A lone tryptophan sits among the strands of this largely hydrophobic site on carbon monoxide dehydrogenase from Chloroflexota. Every structure and every effect on binding described here comes from computation, not from experiment.

Target sequence, possibly one domain of the protein: MRFEGTTDIAAPRERVWAFLTDPVAVSSCGPDVQRVDVLDPEHFKVVARAGVGPIRATFAFDVHFVELHPPTHGVIRARGQAPGSAVEMTNTLELADQGPAQTSVRWTSDVVVNGTIASVGARLMQGAADKITKQVFACIKSKLEATPATAAASSDGSGAT

Starting minibinder, 80 residues: QNPLRLFSRATRRRFERAFLDLAARDMEDEELGREMMREFRRIARRERPGISDRDIVQVLLSYIFLYYFLFHFFNIYFHV

Co-folded model of the target and the binder:
Amino acid sequence: MRFEGTTDIAAPRERVWAFLTDPVAVSSCGPDVQRVDVLDPEHFKVVARAGVGPIRATFAFDVHFVELHPPTHGVIRARGQAPGSAVEMTNTLELADQGPAQTSVRWTSDVVVNGTIASVGARLMQGAADKITKQVFACIKSKLEATPATAAASSDGSGAT
Amino acid sequence: QNPLRLFSRATRRRFERAFLDLAARDMEDEELGREMMREFRRIARRERPGISDRDIVQVLLSYIFLYYFLFHFFNIYFHV
């Protein structure tokens, strides 16, 4: 399965890049995350306890920064396993500067689902993802766009140049 | 082992539809978990009357795993 699109964020490109490539910051918008284990600069593990009502399990996902060319290009790969099933997602990001506080993110996502649940992946993403994407994206934009007071005080030192 | 392999394609499609319909609701709702288990038990036992609740939970957890993986990583980098 392959997905692609463009997202506009009202923040400088370097701030967007730093957020999207920080394992702790990025995972803070994920639901039910219990911890993020940074294993080395290019590999982290996300541990979450997710489910519905009393039906819950602990899931672990391995994430690799496959390729990072700051502040414009990144390839990130996530892997997860459950009994009889495996999922891999490879995300490619291209960040373009659109003005002093405006960034355009062009992205692709290639999803491979192995095992008996492979047929459900695309339909699941269409049905459930629309509702949840709005919530998570709002979190990302909120964190990037909402801290002008402290950052503005620092950046208003531009009179020194 | 994934007990989903024990089921026909038609039954796996019924699991899929039931999960997609219910997962559109609030996943934090405790009653939703009981409804999902009730529906999955009904679907599973239509084809395999002797299947255990433990195996039915494993089937449901396979869909929850896929949902959470896609939601967590797709939503970080994917915008609609």
């Amino acid at each position: 399965m392959r997905f692609e699109g463009t997202t506009d964020i009202a923040a400088p490109r370097e701030r967007v890049w730093a957020f999207l490539t920080d394992p702790v910051a990025v995972s803070s918008c994920g639901p039910d995350v219990q911890r993020v284990d940074v294993l080395d600069p290019e590999h982290f593990k996300v541990v979450a306890r997710a489910g519905v009502g009393p039906i819950r399990a602990t899931f672990a996902f391995d994430v690799h920064f496959v390729e990072l060319h700051p502040p414009t290009h990144g390839v990130i790969r996530a892997r997860g396993q459950a009994p009889g099933s495996a999922v891999e997602m490879t995300n490619t990001l291209e960040l373009a500067d659109q003005g002093p506080a405006q960034t355009s993110v062009r992205w692709t996502s290639d999803v491979v689902v192995n095992g008996t649940i492979a047929s459900v992946g695309a339909r699941l993403m269409q049905g459930a993802a629309d509702k949840i994407t709005k919530q998570v994206f709002a979190c990302i934009k909120s964190k990037l766009e909402a801290t002008p007071a402290t950052a503005a005080a620092s950046s208003d030192g531009s009179g020194a140049t | 082992q994934n007990p989903l392999r024990l089921f026909s394609r038609a039954t796996r499609r019924r699991f899929e539809r039931a999960f997609l319909d219910l997962a559109a609701r609030d996943m934090e709702d405790e009653e939703l978990g009981r409804e999902m288990m009730r529906e999955f038990r009904r679907i599973a036992r239509r084809e395999r009357p002797g299947i255990s609740d433990r195996d039915i939970v494993q089937v449901l957890l396979s869909y929850i795993f896929l949902y959470y993986f896609l939601f967590h990583f797709f939503n970080i980098y994917f915008h609609v």

The binder lays its aromatic-rich third helix across the site, from target Ile55 past Phe61 to that tryptophan, Trp107. Its first helix meets target Val120 and Leu124, and its second meets target Val52 and Gly53. All changes are made in the binder.

The first variant pairs p.Tyr63Val with p.His72Phe, both in helix 3, and predicted affinity stays about the same. Position 63 trades target Val120 for Leu124. Histidine 72 touches only target Gly30, whereas phenylalanine also reaches Ser27, Val33 and Val46. Some packing on target Ile55 is lost, so gains and losses may cancel. Neither change is kept.

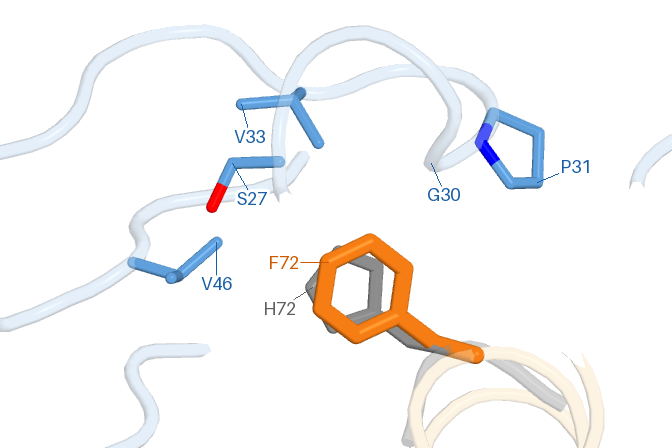
The p.His72Phe change, old side chain gray and new orange, with target Ser27, Gly30, Val33 and Val46 in blue. Here and below, any dashes link polar atoms that lie close in one sampled model; the text goes by what most predictions agree on, which may be fewer bonds.

In the N-terminal loop, p.Asn2Pro makes no real difference to predicted binding. Proline stays against target Gly84 and adds Pro83, but cannot supply the asparagine's hydrogen bond to target Thr116, apparently an even exchange.

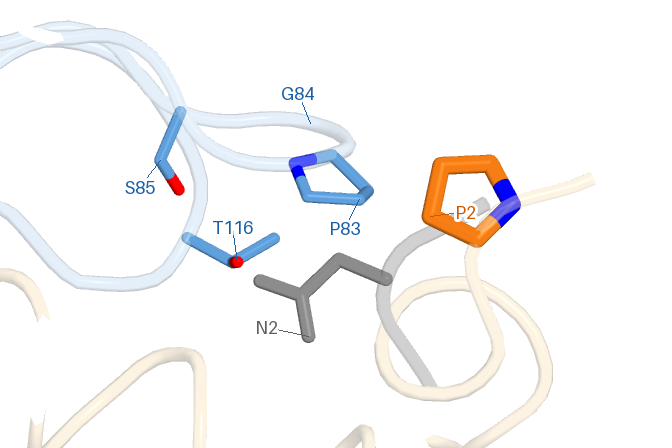
The p.Asn2Pro change beside target Pro83, Gly84 and Thr116.

Predicted affinity also holds steady with p.Tyr63Phe. Either ring rests against target Val120, which suggests that the hydroxyl contributes little beside this nonpolar loop residue.

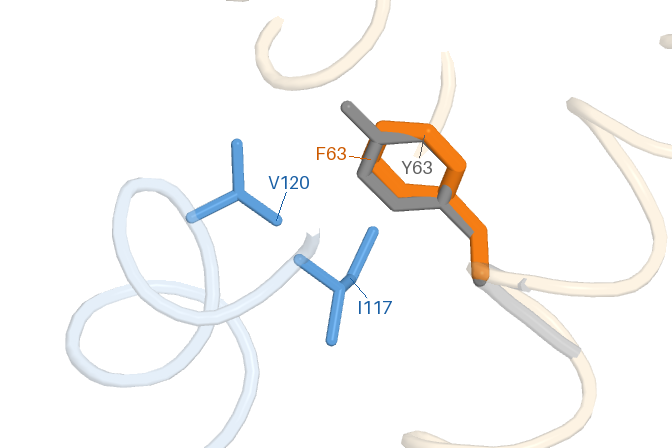
The p.Tyr63Phe change with target Ile117 and Val120.

Reversing a charge in helix 2 with p.Glu30Arg leaves predicted binding much as it was. Glutamate lies against target Gly53, and arginine only grazes it. Glycine offers no charged partner, which may explain the indifference.

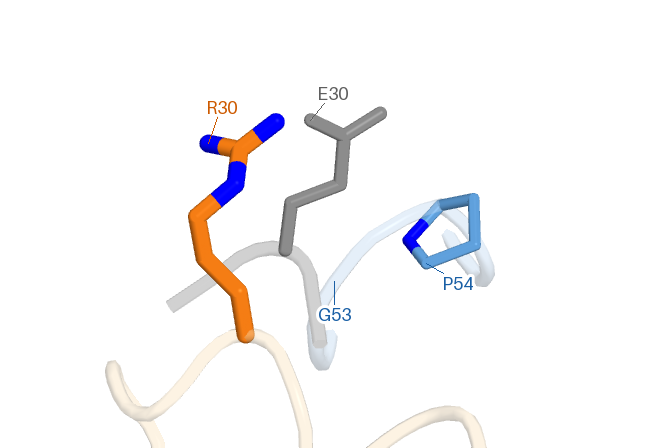
The p.Glu30Arg change near target Gly53 and Pro54.

The variant combining p.Asn2Ser and p.Leu60Phe is predicted to bind about as well as the start, which remains the best design so far. Serine loses the hydrogen bond to target Thr116 and hardly reaches Pro83 and Gly84. In helix 3, the larger Phe60 keeps target Ile55 and adds Val52, while binder Ile64 slips off Ile55.

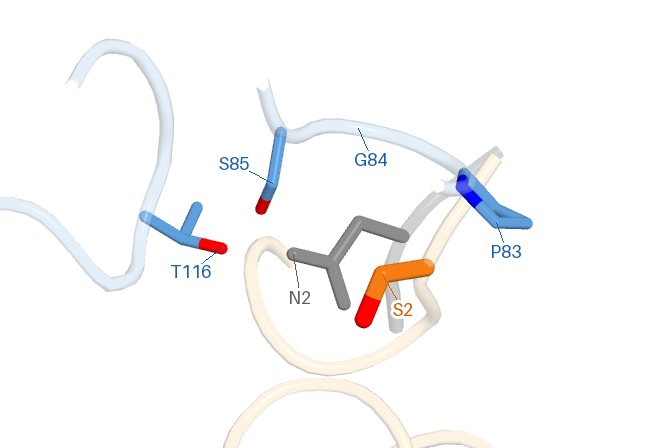
The p.Asn2Ser change with target Pro83, Gly84 and Thr116.

With p.Glu16Trp in helix 1, predicted affinity rises. The glutamate touches target Val120 and forms a salt bridge with Arg123. Tryptophan gives up that bridge, spreads over target Val120, Leu124 and Ala128, and hydrogen-bonds to the Leu124 backbone. A broad ring probably suits this nonpolar patch better than a charge does. The change is carried forward.

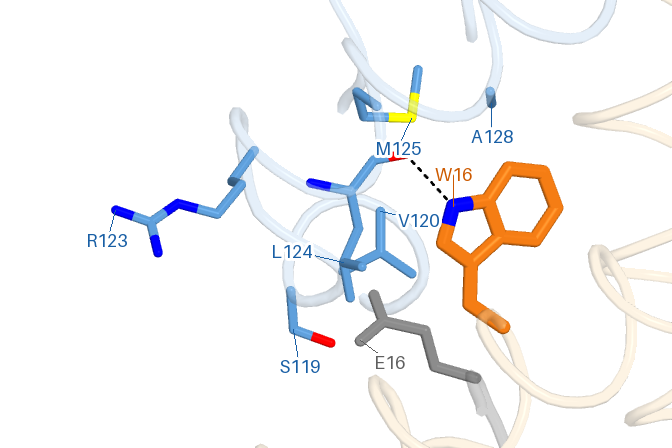
The p.Glu16Trp change among target Val120, Arg123, Leu124 and Ala128.

In helix 3, p.Phe69Trp is predicted to impair binding. Phenylalanine lies on the target's strands, against Phe61, Ala78, Arg79, Val87, Glu88 and Met89. Tryptophan loses Ala78 and Arg79 despite its greater size, suggesting that it cannot settle into the same space. Phe69 stays.

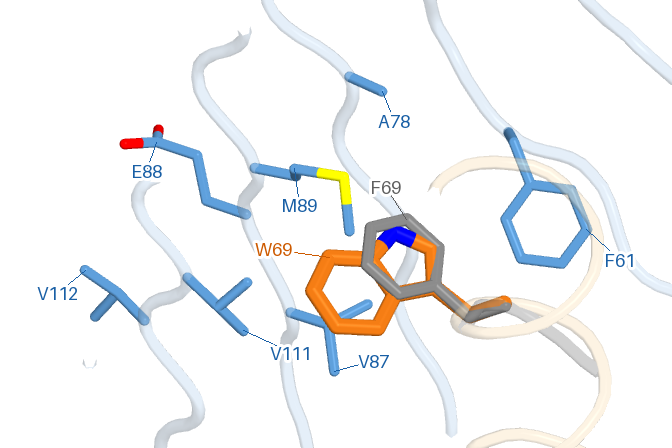
The p.Phe69Trp change with target Phe61, Ala78, Val87 and Met89.

The variant with p.Phe78Ala, at the end of helix 3, is predicted to bind more tightly and becomes the best design so far. Phenylalanine touches target Asn91 and Trp107, and alanine keeps only Trp107, so the local contacts do not explain the gain. Removing bulk may let the binder seat differently: its Arg12 gains a hydrogen bond to target Ser119, and its Ser62 to the backbone of target Pro83.

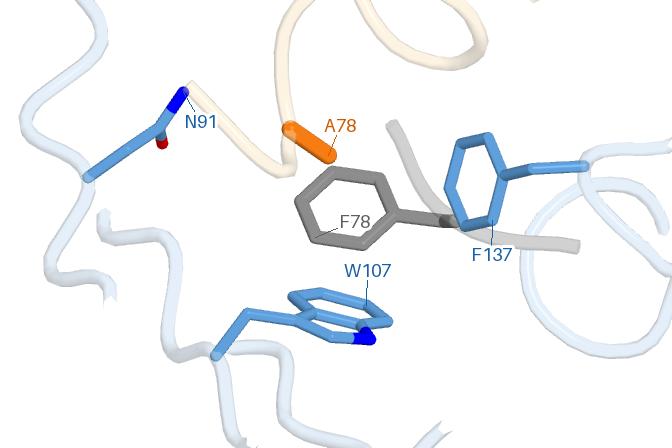
The p.Phe78Ala change near target Asn91, Trp107 and Phe137, with the old binder laid onto the new pose.

Predicted affinity falls with p.Gly33Asp in helix 2. Glycine only skims target Val52, Gly53 and Ile55, while aspartate presses on Val52 and Pro54. Binder Met27 loses its contact with target Val52 and its backbone hydrogen bond to Gly53. Crowding a charge against this nonpolar stretch is a plausible cost, and the change is dropped.

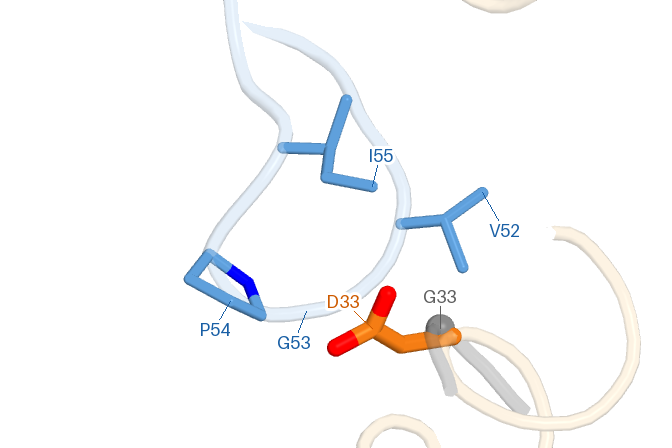
The p.Gly33Asp change beside target Val52, Gly53, Pro54 and Ile55.

Next door, p.Leu32Glu has little effect on predicted binding and is not kept. Glutamate nearly abandons the leucine's contact with target Val52, but binder Phe19 picks up that residue, perhaps compensating.

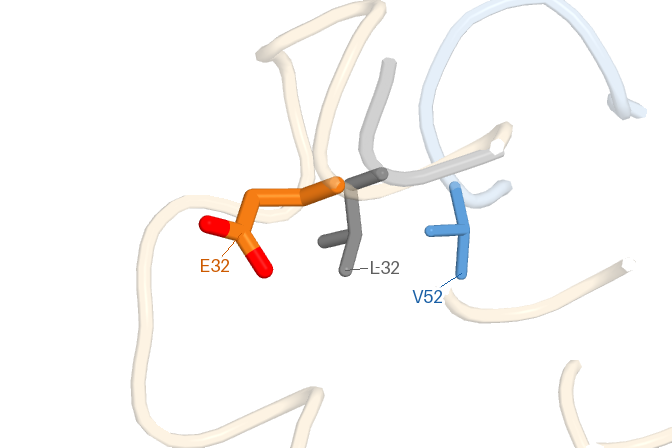
The p.Leu32Glu change with target Val52.

Together, p.Gly50Glu and p.His72Phe are predicted to impair binding, and both are discarded. Loop position 50 has no lasting contact with the target in either form. Phe72 leans on target Pro31, which histidine only brushes. The binder also shifts, losing its hydrogen bonds to target Ser119 and Pro83. That may account for the loss, but neither change can be blamed alone.

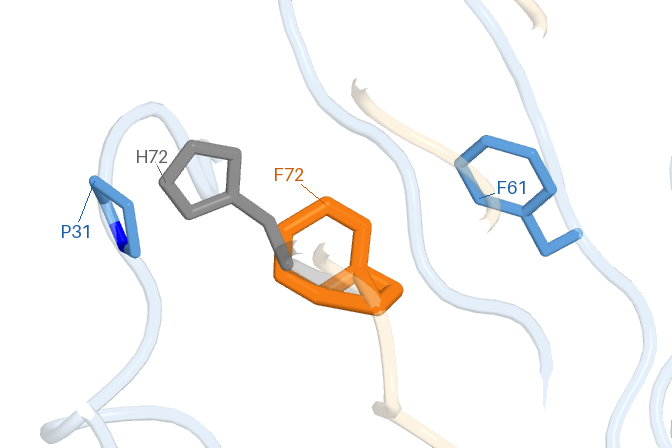
The p.His72Phe change near target Pro31 and Phe61, with the old binder laid onto the new pose.

A variant carrying p.Tyr77Phe in helix 3 is predicted to bind more weakly. Tyrosine contacts target Val26, Ser27 and Val46, hydrogen-bonds to Ser27, and bonds through its backbone to target Asn91. Without the hydroxyl, the ring lies against target Ile76 and Leu93 and the pose moves. The polar tip may help position this end of the helix, and Tyr77 stays.

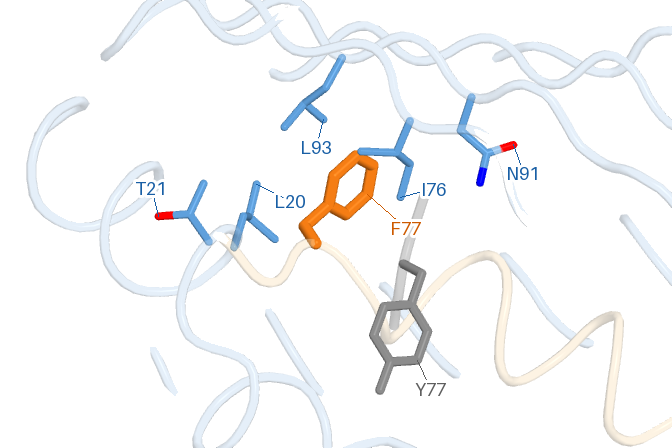
The p.Tyr77Phe change with target Ile76, Asn91 and Leu93, the old binder laid onto the new pose.

Combining p.Glu28Pro with p.His72Phe is predicted to improve binding, and both are carried forward. In the loop before helix 2, Glu28 forms a salt bridge with target Arg56 but also sits near the like charge of target Asp32. Proline makes no steady contact, and the neighbouring binder Asp29 gains a backbone hydrogen bond with target Gly53. Position 72 goes from brushing target Pro31 to covering Ser27, Gly30 and Val46. Less repulsion and fuller packing could both help, but their shares cannot be separated.

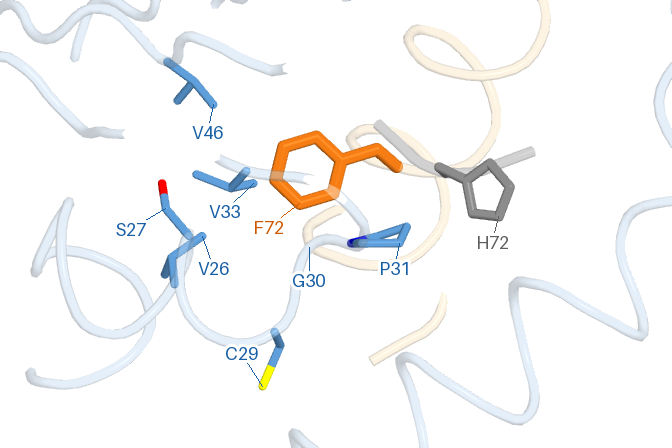
The p.His72Phe change among target Ser27, Gly30, Pro31 and Val46.

Predicted affinity is essentially unmoved by p.Arg5Glu with p.Arg17Glu. Loop position 5 touches target Thr116 with either charge, and position 17 in helix 1 comes into closer contact with target Leu124. Neither arginine has a salt bridge to the target to lose, which may be why reversal is tolerated.

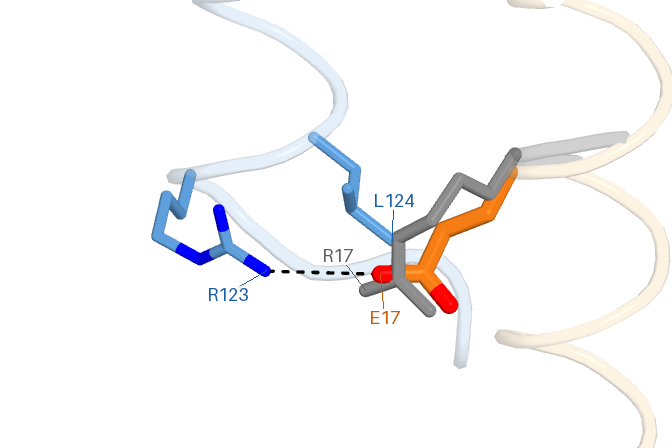
The p.Arg17Glu change beside target Arg123 and Leu124.

In helix 3, p.Phe71Lys leaves predicted binding level with the best design so far. Lysine keeps the ring's contact with target Ile132, presumably through its hydrocarbon stem. Elsewhere, binder Asp21 gains a salt bridge with target Lys131, while binder Arg5 leaves target Thr116.

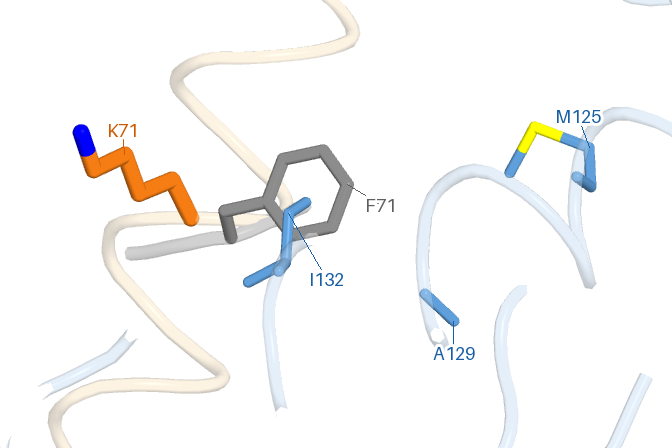
The p.Phe71Lys change with target Met125, Ala129 and Ile132.

The best design overall carries p.Glu16Trp, p.Glu28Pro, p.His72Phe and p.Phe78Ala. It is predicted to bind far more tightly than the start, and its interface is modelled with confidence.

Final sequence: QNPLRLFSRATRRRFWRAFLDLAARDMPDEELGREMMREFRRIARRERPGISDRDIVQVLLSYIFLYYFLFFFFNIYAHV

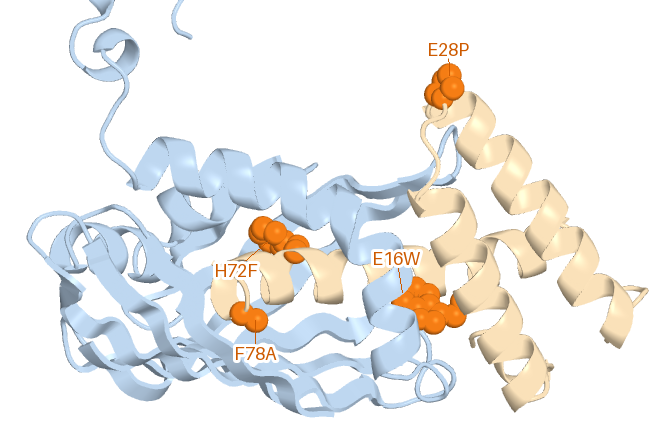
The whole final complex, target pale blue and binder pale orange, with side chains that differ from the start as orange spheres.

Against this target, the predictions favor a long hydrophobic helix lying across the strands. Binder Phe65, Tyr68, Phe69 and Phe73 surround target Phe61, with binder Leu61, Ile64 and Phe74 extending the nonpolar surface. Of these, only position 69 is varied, and it prefers phenylalanine to tryptophan. Near the helix end, the models favor tyrosine at 77 and a small side chain at 78, against target Trp107. On the flank, they favor a large aromatic at 16, over target Val120 and Leu124. Phenylalanine at 72 is favored together with proline at 28, but its other pairings are neutral or worse.

Binder positions 2, 5, 17, 30, 32, 60, 63 and 71 accept the replacements tried, some only tested in pairs, without predicted gain. What the predictions disfavor is extra bulk at 69, loss of the hydroxyl at 77, and aspartate in place of Gly33, where helix 2 passes close to target Val52 and Pro54.